User: What is the target, and where does the binder sit on it?

Reply: It is a protein from Organic Lake phycodnavirus 1, annotated as a periplasmic copper-binding protein NosD beta helix domain-containing protein; the sequence may be just one domain of it. The site is mostly helical, with aromatic side chains set among many lysines and arginines. The structures and the effect of every swap come from computational prediction, and none of it is measured.

User: Here are the sequences, each numbered from its first residue.

Target: MPNTEQFFMRLRECIPMNKMLSANPNVIQLLEKNLDKVNWYRLSSNPNAIQLLEKNLDKVNWDVLSKNPNAIHILEKNLDKVDWWGLSSNPNAIHILEKNLDKVKWNLLSSNPNAIPILEKNLDKVNWGWLSKNPNAIPILEKNLDNVSWYRLSKNPNAIPILEKNLDKVNWHRLSMNPNIFTCDIFIW

Starting minibinder, 64 residues: MDDEEFDRAELAIGVYLLRHGVSNKKADILAPKMAQYVVDNGLEDILDDPEALAAFVQEELKKQ

In silico complex, binder last:
């Protein structure tokens, strides 16, 4: 069994495993008693840690917090500290991004599933490789097939209709990992 | 190849390159190459360590 310090180090590094534990009052209480051992970089990405992050804004990592979908109320009040790279990928930040198009990072926005209305109006700024993996971009991709990344599109869960019509362009390894490969009759048989 | 780790590596490296002034076209070429190297050599731990990622990408950029 690791000692207490090794336990805290492993806990900080395993933030995805901590999602269930972060909702546990005993884990939150433990972190509050040991703030000097908290990995604020990893905690800032945890959507279940918002209350602790709110109490410690001087310690948060703003780059990572900007990507945290549950942190929008914090980010709205601290736009001077926001990392626009992270915010551009944040699916819950569209209302902020719409009002700050001069600060948007278009490559990241191209992968943002909720940004389609913004992307449709700004096709000259789109990164087509990143858009190709955006599950909600199919209508845009269908009309612009000469720009798509077939490697990325082959794993896009909503791209099966496009892939069916373009089998010569499909990356078959990536397609084998597509979560919806078996929802289309042509690939089932 | 582990497509989940490749995708994670490509994203992290791509973002790093773009933040540090690499053009879209150059990043689209380099990010998959560097991501492949990461996966092929079992270096995925650097993706959770900003300093290690920066060191790796900067070393790879010097080879360009």
């Amino acid at each position: 069994m690791p000692n207490t310090e090794q336990f805290f180090m492993r806990l900080r590094e395993c933030i995805p495993m901590n999602k269930m534990l972060s909702a546990n009052p005993n884990v939150i209480q433990l972190l509050e008693k040991n703030l000097d051992k908290v990995n604020w970089y990893r905690l800032s990405s945890n959507p279940n840690a918002i209350q602790l992050l709110e109490k410690n804004l001087d310690k948060v990592n703003w780059d990572v917090l900007s990507k945290n979908p549950n942190a929008i109320h914090i980010l709205e009040k601290n736009l001077d500290k926001v990392d626009w790279w992270g915010l551009s990928s944040n699916p819950n930040a569209i209302h902020i991004l719409e009002k700050n198009l001069d600060k948007v990072k278009w490559n990241l926005l191209s992968s943002n599933p909720n940004a389609i209305p913004i992307l449709e109006k700004n096709l000259d700024k789109v990164n087509w490789g990143w858009l190709s993996k955006n599950p909600n971009a199919i209508p845009i991709l269908e009309k612009n097939l000469d720009n798509v990344s077939w490697y990325r599109l082959s794993k896009n869960p909503n791209a099966i209709p496009i892939l069916e019509k373009n089998l010569d362009k499909v990356n078959w390894h990536r397609l084998s990992m597509n979560p919806n490969i078996f929802t289309c009759d042509i690939f089932i048989w | 190849m582990d497509d989940e780790e490749f995708d994670r590596a490509e994203l992290a490296i791509g973002v790093y390159l773009l933040r540090h002034g690499v053009s879209n076209k150059k990043a689209d070429i380099l990010a998959p190459k560097m991501a492949q190297y990461v996966v092929d050599n079992g270096l995925e731990d650097i993706l959770d360590d900003p300093e290690a990622l920066a060191a790796f990408v900067q070393e790879e950029l010097k080879k360009q």

Each step is compared with the working design, the best so far. What happens with proline 32 to isoleucine?

Reply: Pro32, in the binder's second helix, only grazes the target's Arg152. With the swap, predicted binding is stronger, so Ile32 enters the working design. It rests against the target's Tyr151, and probably offers that ring more nonpolar surface while suiting a helix better than proline does.

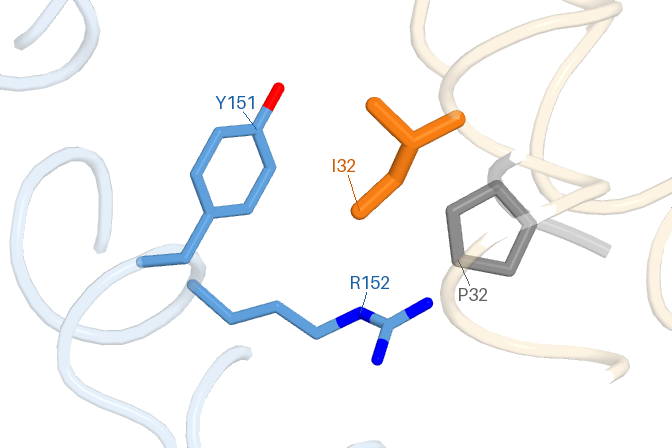
Proline 32 to isoleucine near the target's Tyr151 and Arg152, with the old side chain gray, the new one orange and target residues blue. Here and below, any dashes link polar atoms that lie close in one sampled model; the discussion ignores those that don't recur across predictions.

User: What about aspartate 48 to asparagine?

Reply: Asp48, in the third helix, lies against the target's Arg42 and forms a salt bridge with it. The swap is predicted to be neutral and is not kept. Asn48 loses the bridge and just brushes the target's Tyr41, which suggests that this charge pair contributes little.

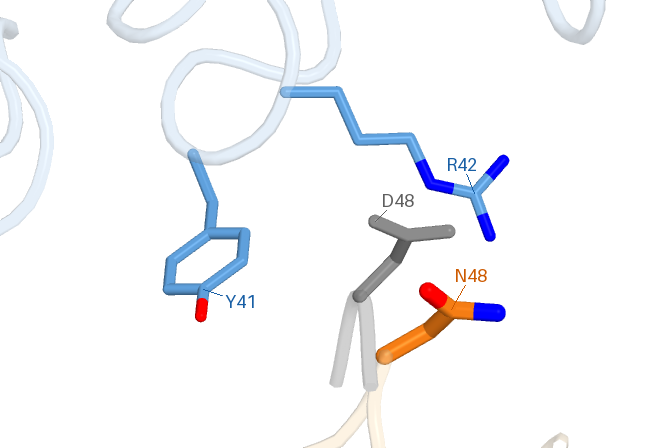
Aspartate 48 to asparagine, with the target's Tyr41 and Arg42.

User: And aspartate 48 to leucine?

Reply: This replaces the same partner of Arg42 with a hydrophobic residue. The variant comes out level in the prediction, so Asp48 stays. Leu48 makes only glancing contact with Tyr41 and Arg42; the position seems tolerant of different chemistry.

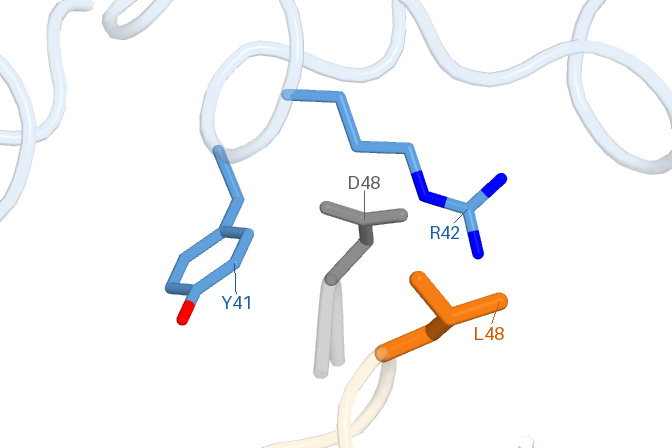
Aspartate 48 to leucine, beside the target's Tyr41 and Arg42.

User: What comes of glutamate 10 to arginine together with valine 15 to alanine?

Reply: Both are in the first helix, where Glu10 forms a salt bridge with the target's Arg152 and Val15 touches its Leu108. The variant is expected to be a far weaker binder and is dropped. The prediction finds no reliable placement for it. Arg10 would face a like charge and Ala15 would cover less of Leu108, so either or both could be responsible.

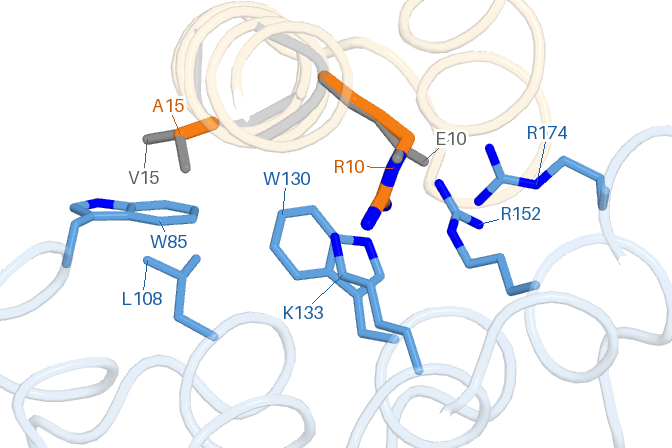
Glutamate 10 to arginine and valine 15 to alanine, laid onto the earlier design's pose, with the target's Trp85, Leu108, Trp130, Lys133, Arg152 and Arg174.

User: How about aspartate 3 to serine with phenylalanine 6 to leucine?

Reply: Near the start of the first helix, Asp3 leans on the target's Met177, while Phe6 skims its Tyr151 and Arg174. The pair comes out ahead in the prediction, and both swaps are carried forward. Ser3 hydrogen-bonds to the target's Lys155, Leu6 has no consistent partner, and the binder's Asp28 loses a packing contact with Arg152. These contacts don't clearly explain the gain, and neither swap can be credited alone.

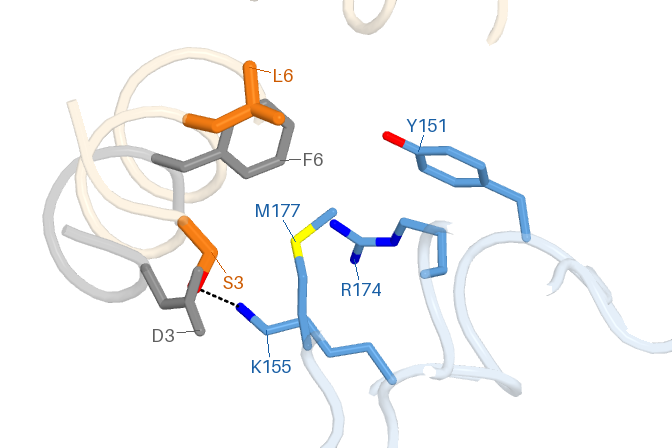
Aspartate 3 to serine and phenylalanine 6 to leucine, with the target's Tyr151, Lys155, Arg174 and Met177.

User: What does aspartate 7 to phenylalanine do?

Reply: Asp7, in the first helix, makes salt bridges to the target's Lys155 and Arg174. The swap is predicted to destabilize the complex severely, so Asp7 remains. The variant's position on the target becomes uncertain. A bulky, uncharged ring presumably cannot replace a carboxylate between these positive side chains.

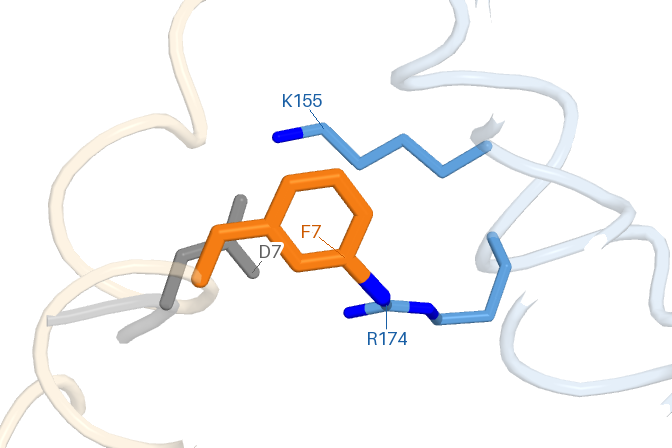
Aspartate 7 to phenylalanine, with the target's Lys155 and Arg174.

User: And leucine 11 to phenylalanine?

Reply: Leu11, one helical turn along, sits against the target's Trp130. Here the swap is predicted to be beneficial and joins the working design. Phe11 keeps Trp130 and also reaches Leu108, so the larger ring likely fills this hydrophobic patch more completely.

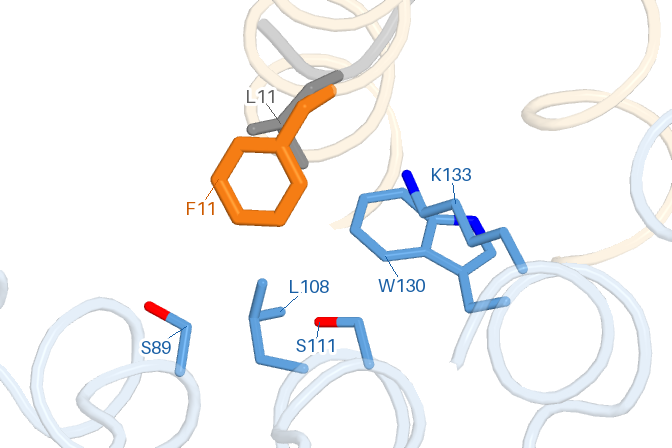
Leucine 11 to phenylalanine, with the target's Ser89, Leu108, Ser111, Trp130 and Lys133.

User: What about aspartate 28 to serine?

Reply: Asp28 reaches from the second helix to form a salt bridge with the target's Arg152. Predicted binding is much weaker with serine, and the swap is discarded. Ser28 still hydrogen-bonds to Arg152, but the charge pairing is gone, and the binder's Glu10 loses a bridge to Arg174. A neutral hydrogen bond appears to be a poor substitute here.

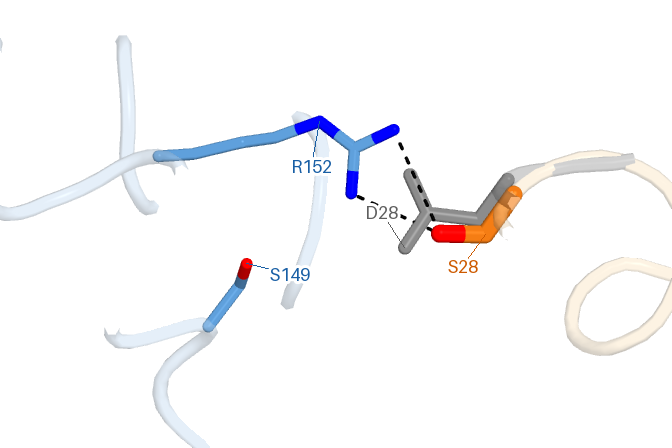
Aspartate 28 to serine, with the target's Ser149 and Arg152.

User: How does glutamate 10 to aspartate fare?

Reply: Glu10 now hydrogen-bonds to the target's Tyr151 and bridges to Arg152 and Arg174. Shortening it leaves predicted binding about the same, so the working design is unchanged. Asp10 retains only the Arg152 bridge, which hints that this is the pairing that counts most.

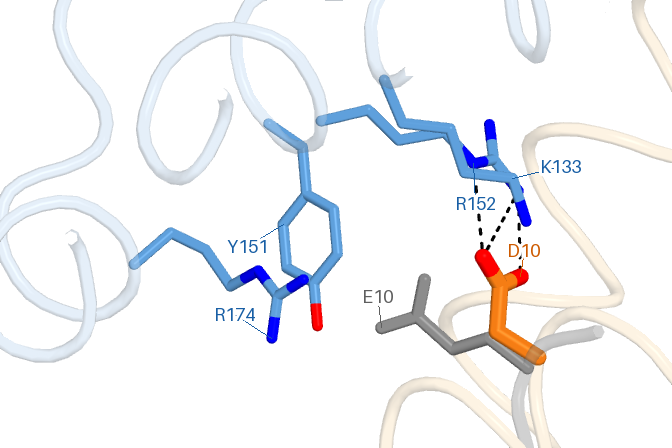
Glutamate 10 to aspartate, with the target's Lys133, Tyr151, Arg152 and Arg174.

User: What happens with asparagine 24 to aspartate plus glutamine 36 to isoleucine?

Reply: In the second helix, Asn24 hydrogen-bonds to the target's Asn107, and Gln36 has no lasting contact with the target. Together the swaps are predicted to be neutral, and neither is kept. Asp24 hydrogen-bonds to both Asn107 and Asn127, and Ile36 lightly touches Tyr151, while the binder's Glu10 loses its bridge to Arg174. Small gains and losses may cancel.

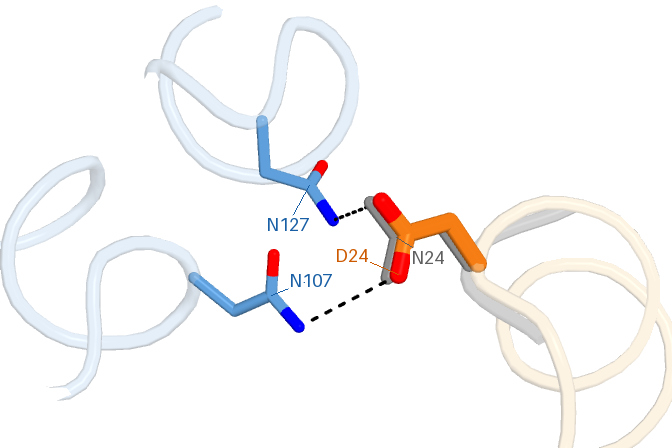
Asparagine 24 to aspartate, with the target's Asn107 and Asn127.

User: And asparagine 24 to aspartate by itself?

Reply: Starting again from Asn24 and its bond to Asn107, the variant comes out neither ahead nor behind in the prediction, so Asn24 stays. Asp24 again adds a bond to Asn127, and the binder's Ser3 regains one to Lys155. Such bonds may do little more than replace bonds to water.

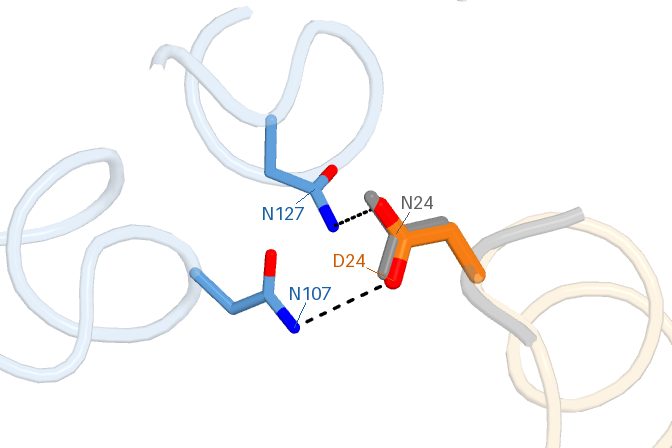
Asparagine 24 to aspartate as a single swap, beside the target's Asn107 and Asn127.

User: What about glutamate 10 to aspartate with valine 15 to threonine?

Reply: Glu10 contacts the target's Tyr151, Arg152 and Arg174, and Val15 lies against Leu108 and Trp130. This pair is predicted to stabilize the complex, and both swaps are adopted. Asp10 now bridges to Lys133 as well as Arg152, while Thr15 keeps only Leu108. Since Asp10 alone changes little, the gain probably comes from Thr15 or from the combination. Threonine is about valine's size but more polar, and the contacts don't show why that helps.

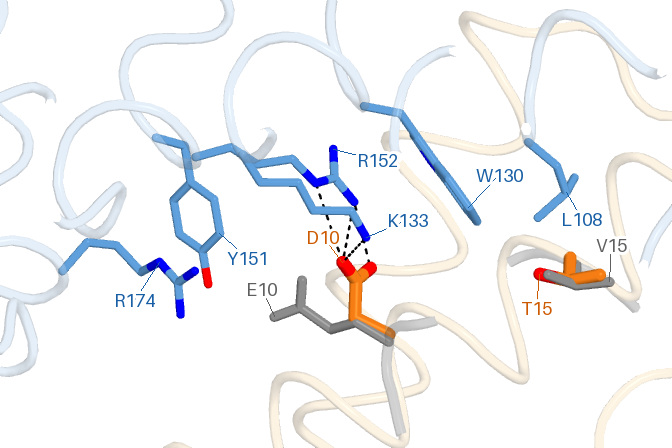
Glutamate 10 to aspartate and valine 15 to threonine, with the target's Leu108, Trp130, Lys133, Tyr151, Arg152 and Arg174.

User: What does phenylalanine 11 to tyrosine do?

Reply: Phe11 covers the target's Leu108 and Trp130. The tyrosine variant is expected to be a stronger binder and becomes the working design. Tyr11 preserves both contacts, meets the target's Lys67 and hydrogen-bonds to Ser89. Its hydroxyl seems to find a polar partner at the rim of the patch without disturbing the ring's fit.

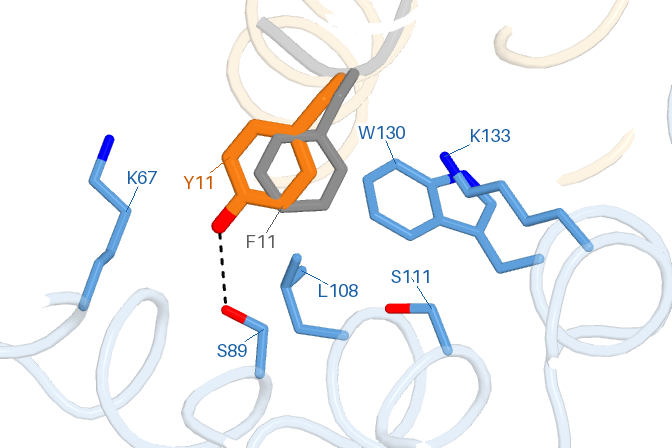
Phenylalanine 11 to tyrosine, with the target's Lys67, Ser89, Leu108, Ser111, Trp130 and Lys133.

User: How about aspartate 28 to asparagine with aspartate 48 to asparagine?

Reply: Asp28 forms a salt bridge with the target's Arg152, and Asp48 with its Arg42. The variant comes out behind in the prediction, so both aspartates stay. Asn28 still touches and hydrogen-bonds to Arg152, while Asn48 only skims Tyr41 and Arg42. Asn48 alone is neutral in an earlier design, so the lost charge at 28 is the likelier cause, in line with the serine result.

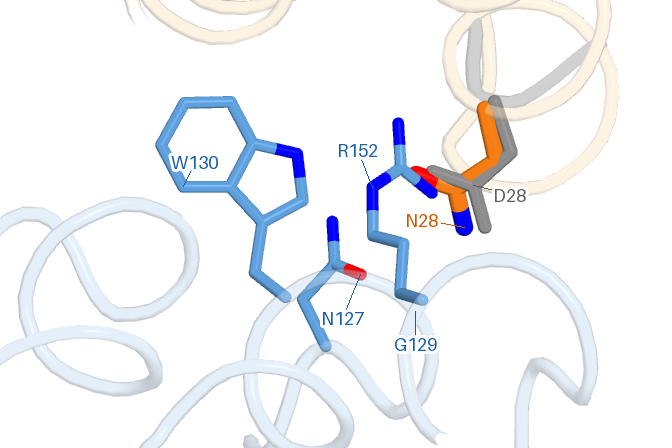
Aspartate 28 to asparagine, with the target's Asn127, Gly129, Trp130 and Arg152.

User: And aspartate 10 to serine with aspartate 48 to glutamate?

Reply: Asp10 pairs with the target's Lys133 and Arg152, and Asp48 with Arg42. The combination is predicted to be strongly deleterious and is set aside. No trustworthy arrangement of the complex emerges. Glu48 keeps its charge at a seemingly tolerant position, so suspicion falls on losing the acid at 10, although neither swap is tested alone.

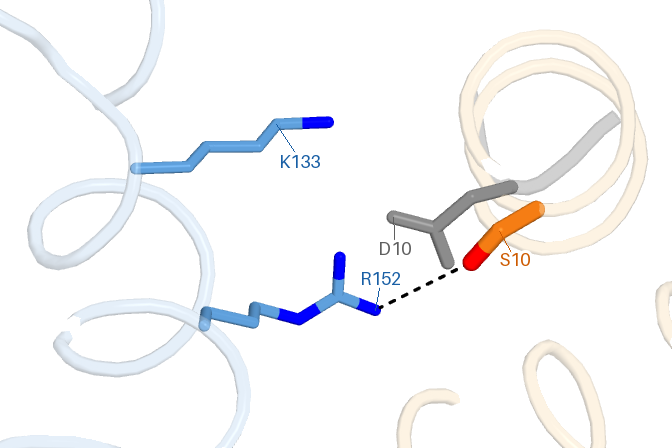
Aspartate 10 to serine, with the target's Lys133 and Arg152.

User: What comes of threonine 15 to isoleucine with isoleucine 32 to glutamine?

Reply: Thr15 touches the target's Leu108, and Ile32 lies against Tyr151 and Arg152. Predicted binding is far weaker, and neither swap is kept. Ile15 adds contact with Trp130, while Gln32 holds Tyr151 but loses Arg152. Isoleucine might crowd position 15, or glutamine might be too polar for position 32; this step cannot separate the two.

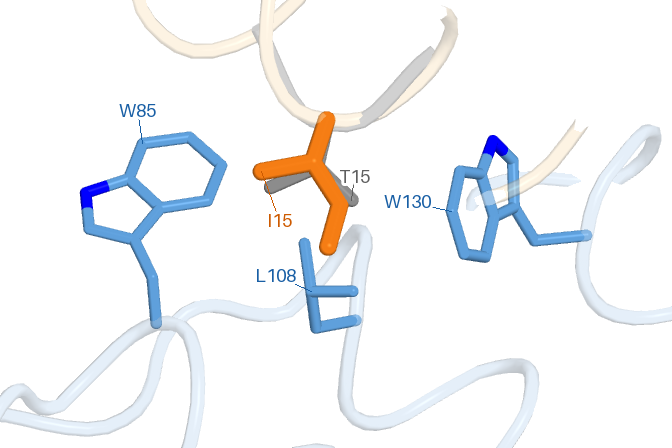
Threonine 15 to isoleucine, with the target's Trp85, Leu108 and Trp130.

User: Which design is best overall?

Reply: It is the one carrying Ser3, Leu6, Asp10, Tyr11, Thr15 and Ile32. Its predicted binding is far stronger than the starting design's, and its interface is modelled with confidence.

Final sequence: MDSEELDRADYAIGTYLLRHGVSNKKADILAIKMAQYVVDNGLEDILDDPEALAAFVQEELKKQ

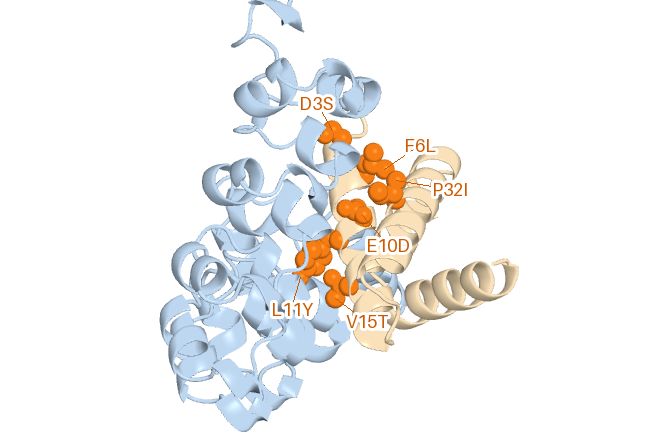
The whole final complex, with the target pale blue, the binder pale orange and the side chains that differ from the start as orange spheres.

User: So what does this target want from a binder?

Reply: The predictions favor acids facing its basic side chains, next to a well-filled hydrophobic patch. The binder's Asp7 pairs with the target's Lys155 and Arg174, Asp10 with Lys133 and Arg152, and Asp28 with Arg152. At the patch, they favor an aromatic residue at binder position 11, best of all tyrosine, which covers Leu108 and Trp130 and bonds to Ser89. Isoleucine suits position 32, against the target's Tyr151, and threonine at 15 does well alongside Asp10.

The binder's Ser3 and Leu6 help as a pair, and both end up against Met177. Its Leu18 contacts the target's Trp85, Asn107 and Trp130, Arg19 meets Asp83 and Trp85, and Pro50 meets Tyr41, though no step tests these. Positions 24 and 48 offer little gain with the residues tried.

Above all, the predictions argue against giving up the negative charge at 7 or 28, and probably at 10. They also caution against combining isoleucine at 15 with glutamine at 32, and against assuming that an extra hydrogen bond improves a design.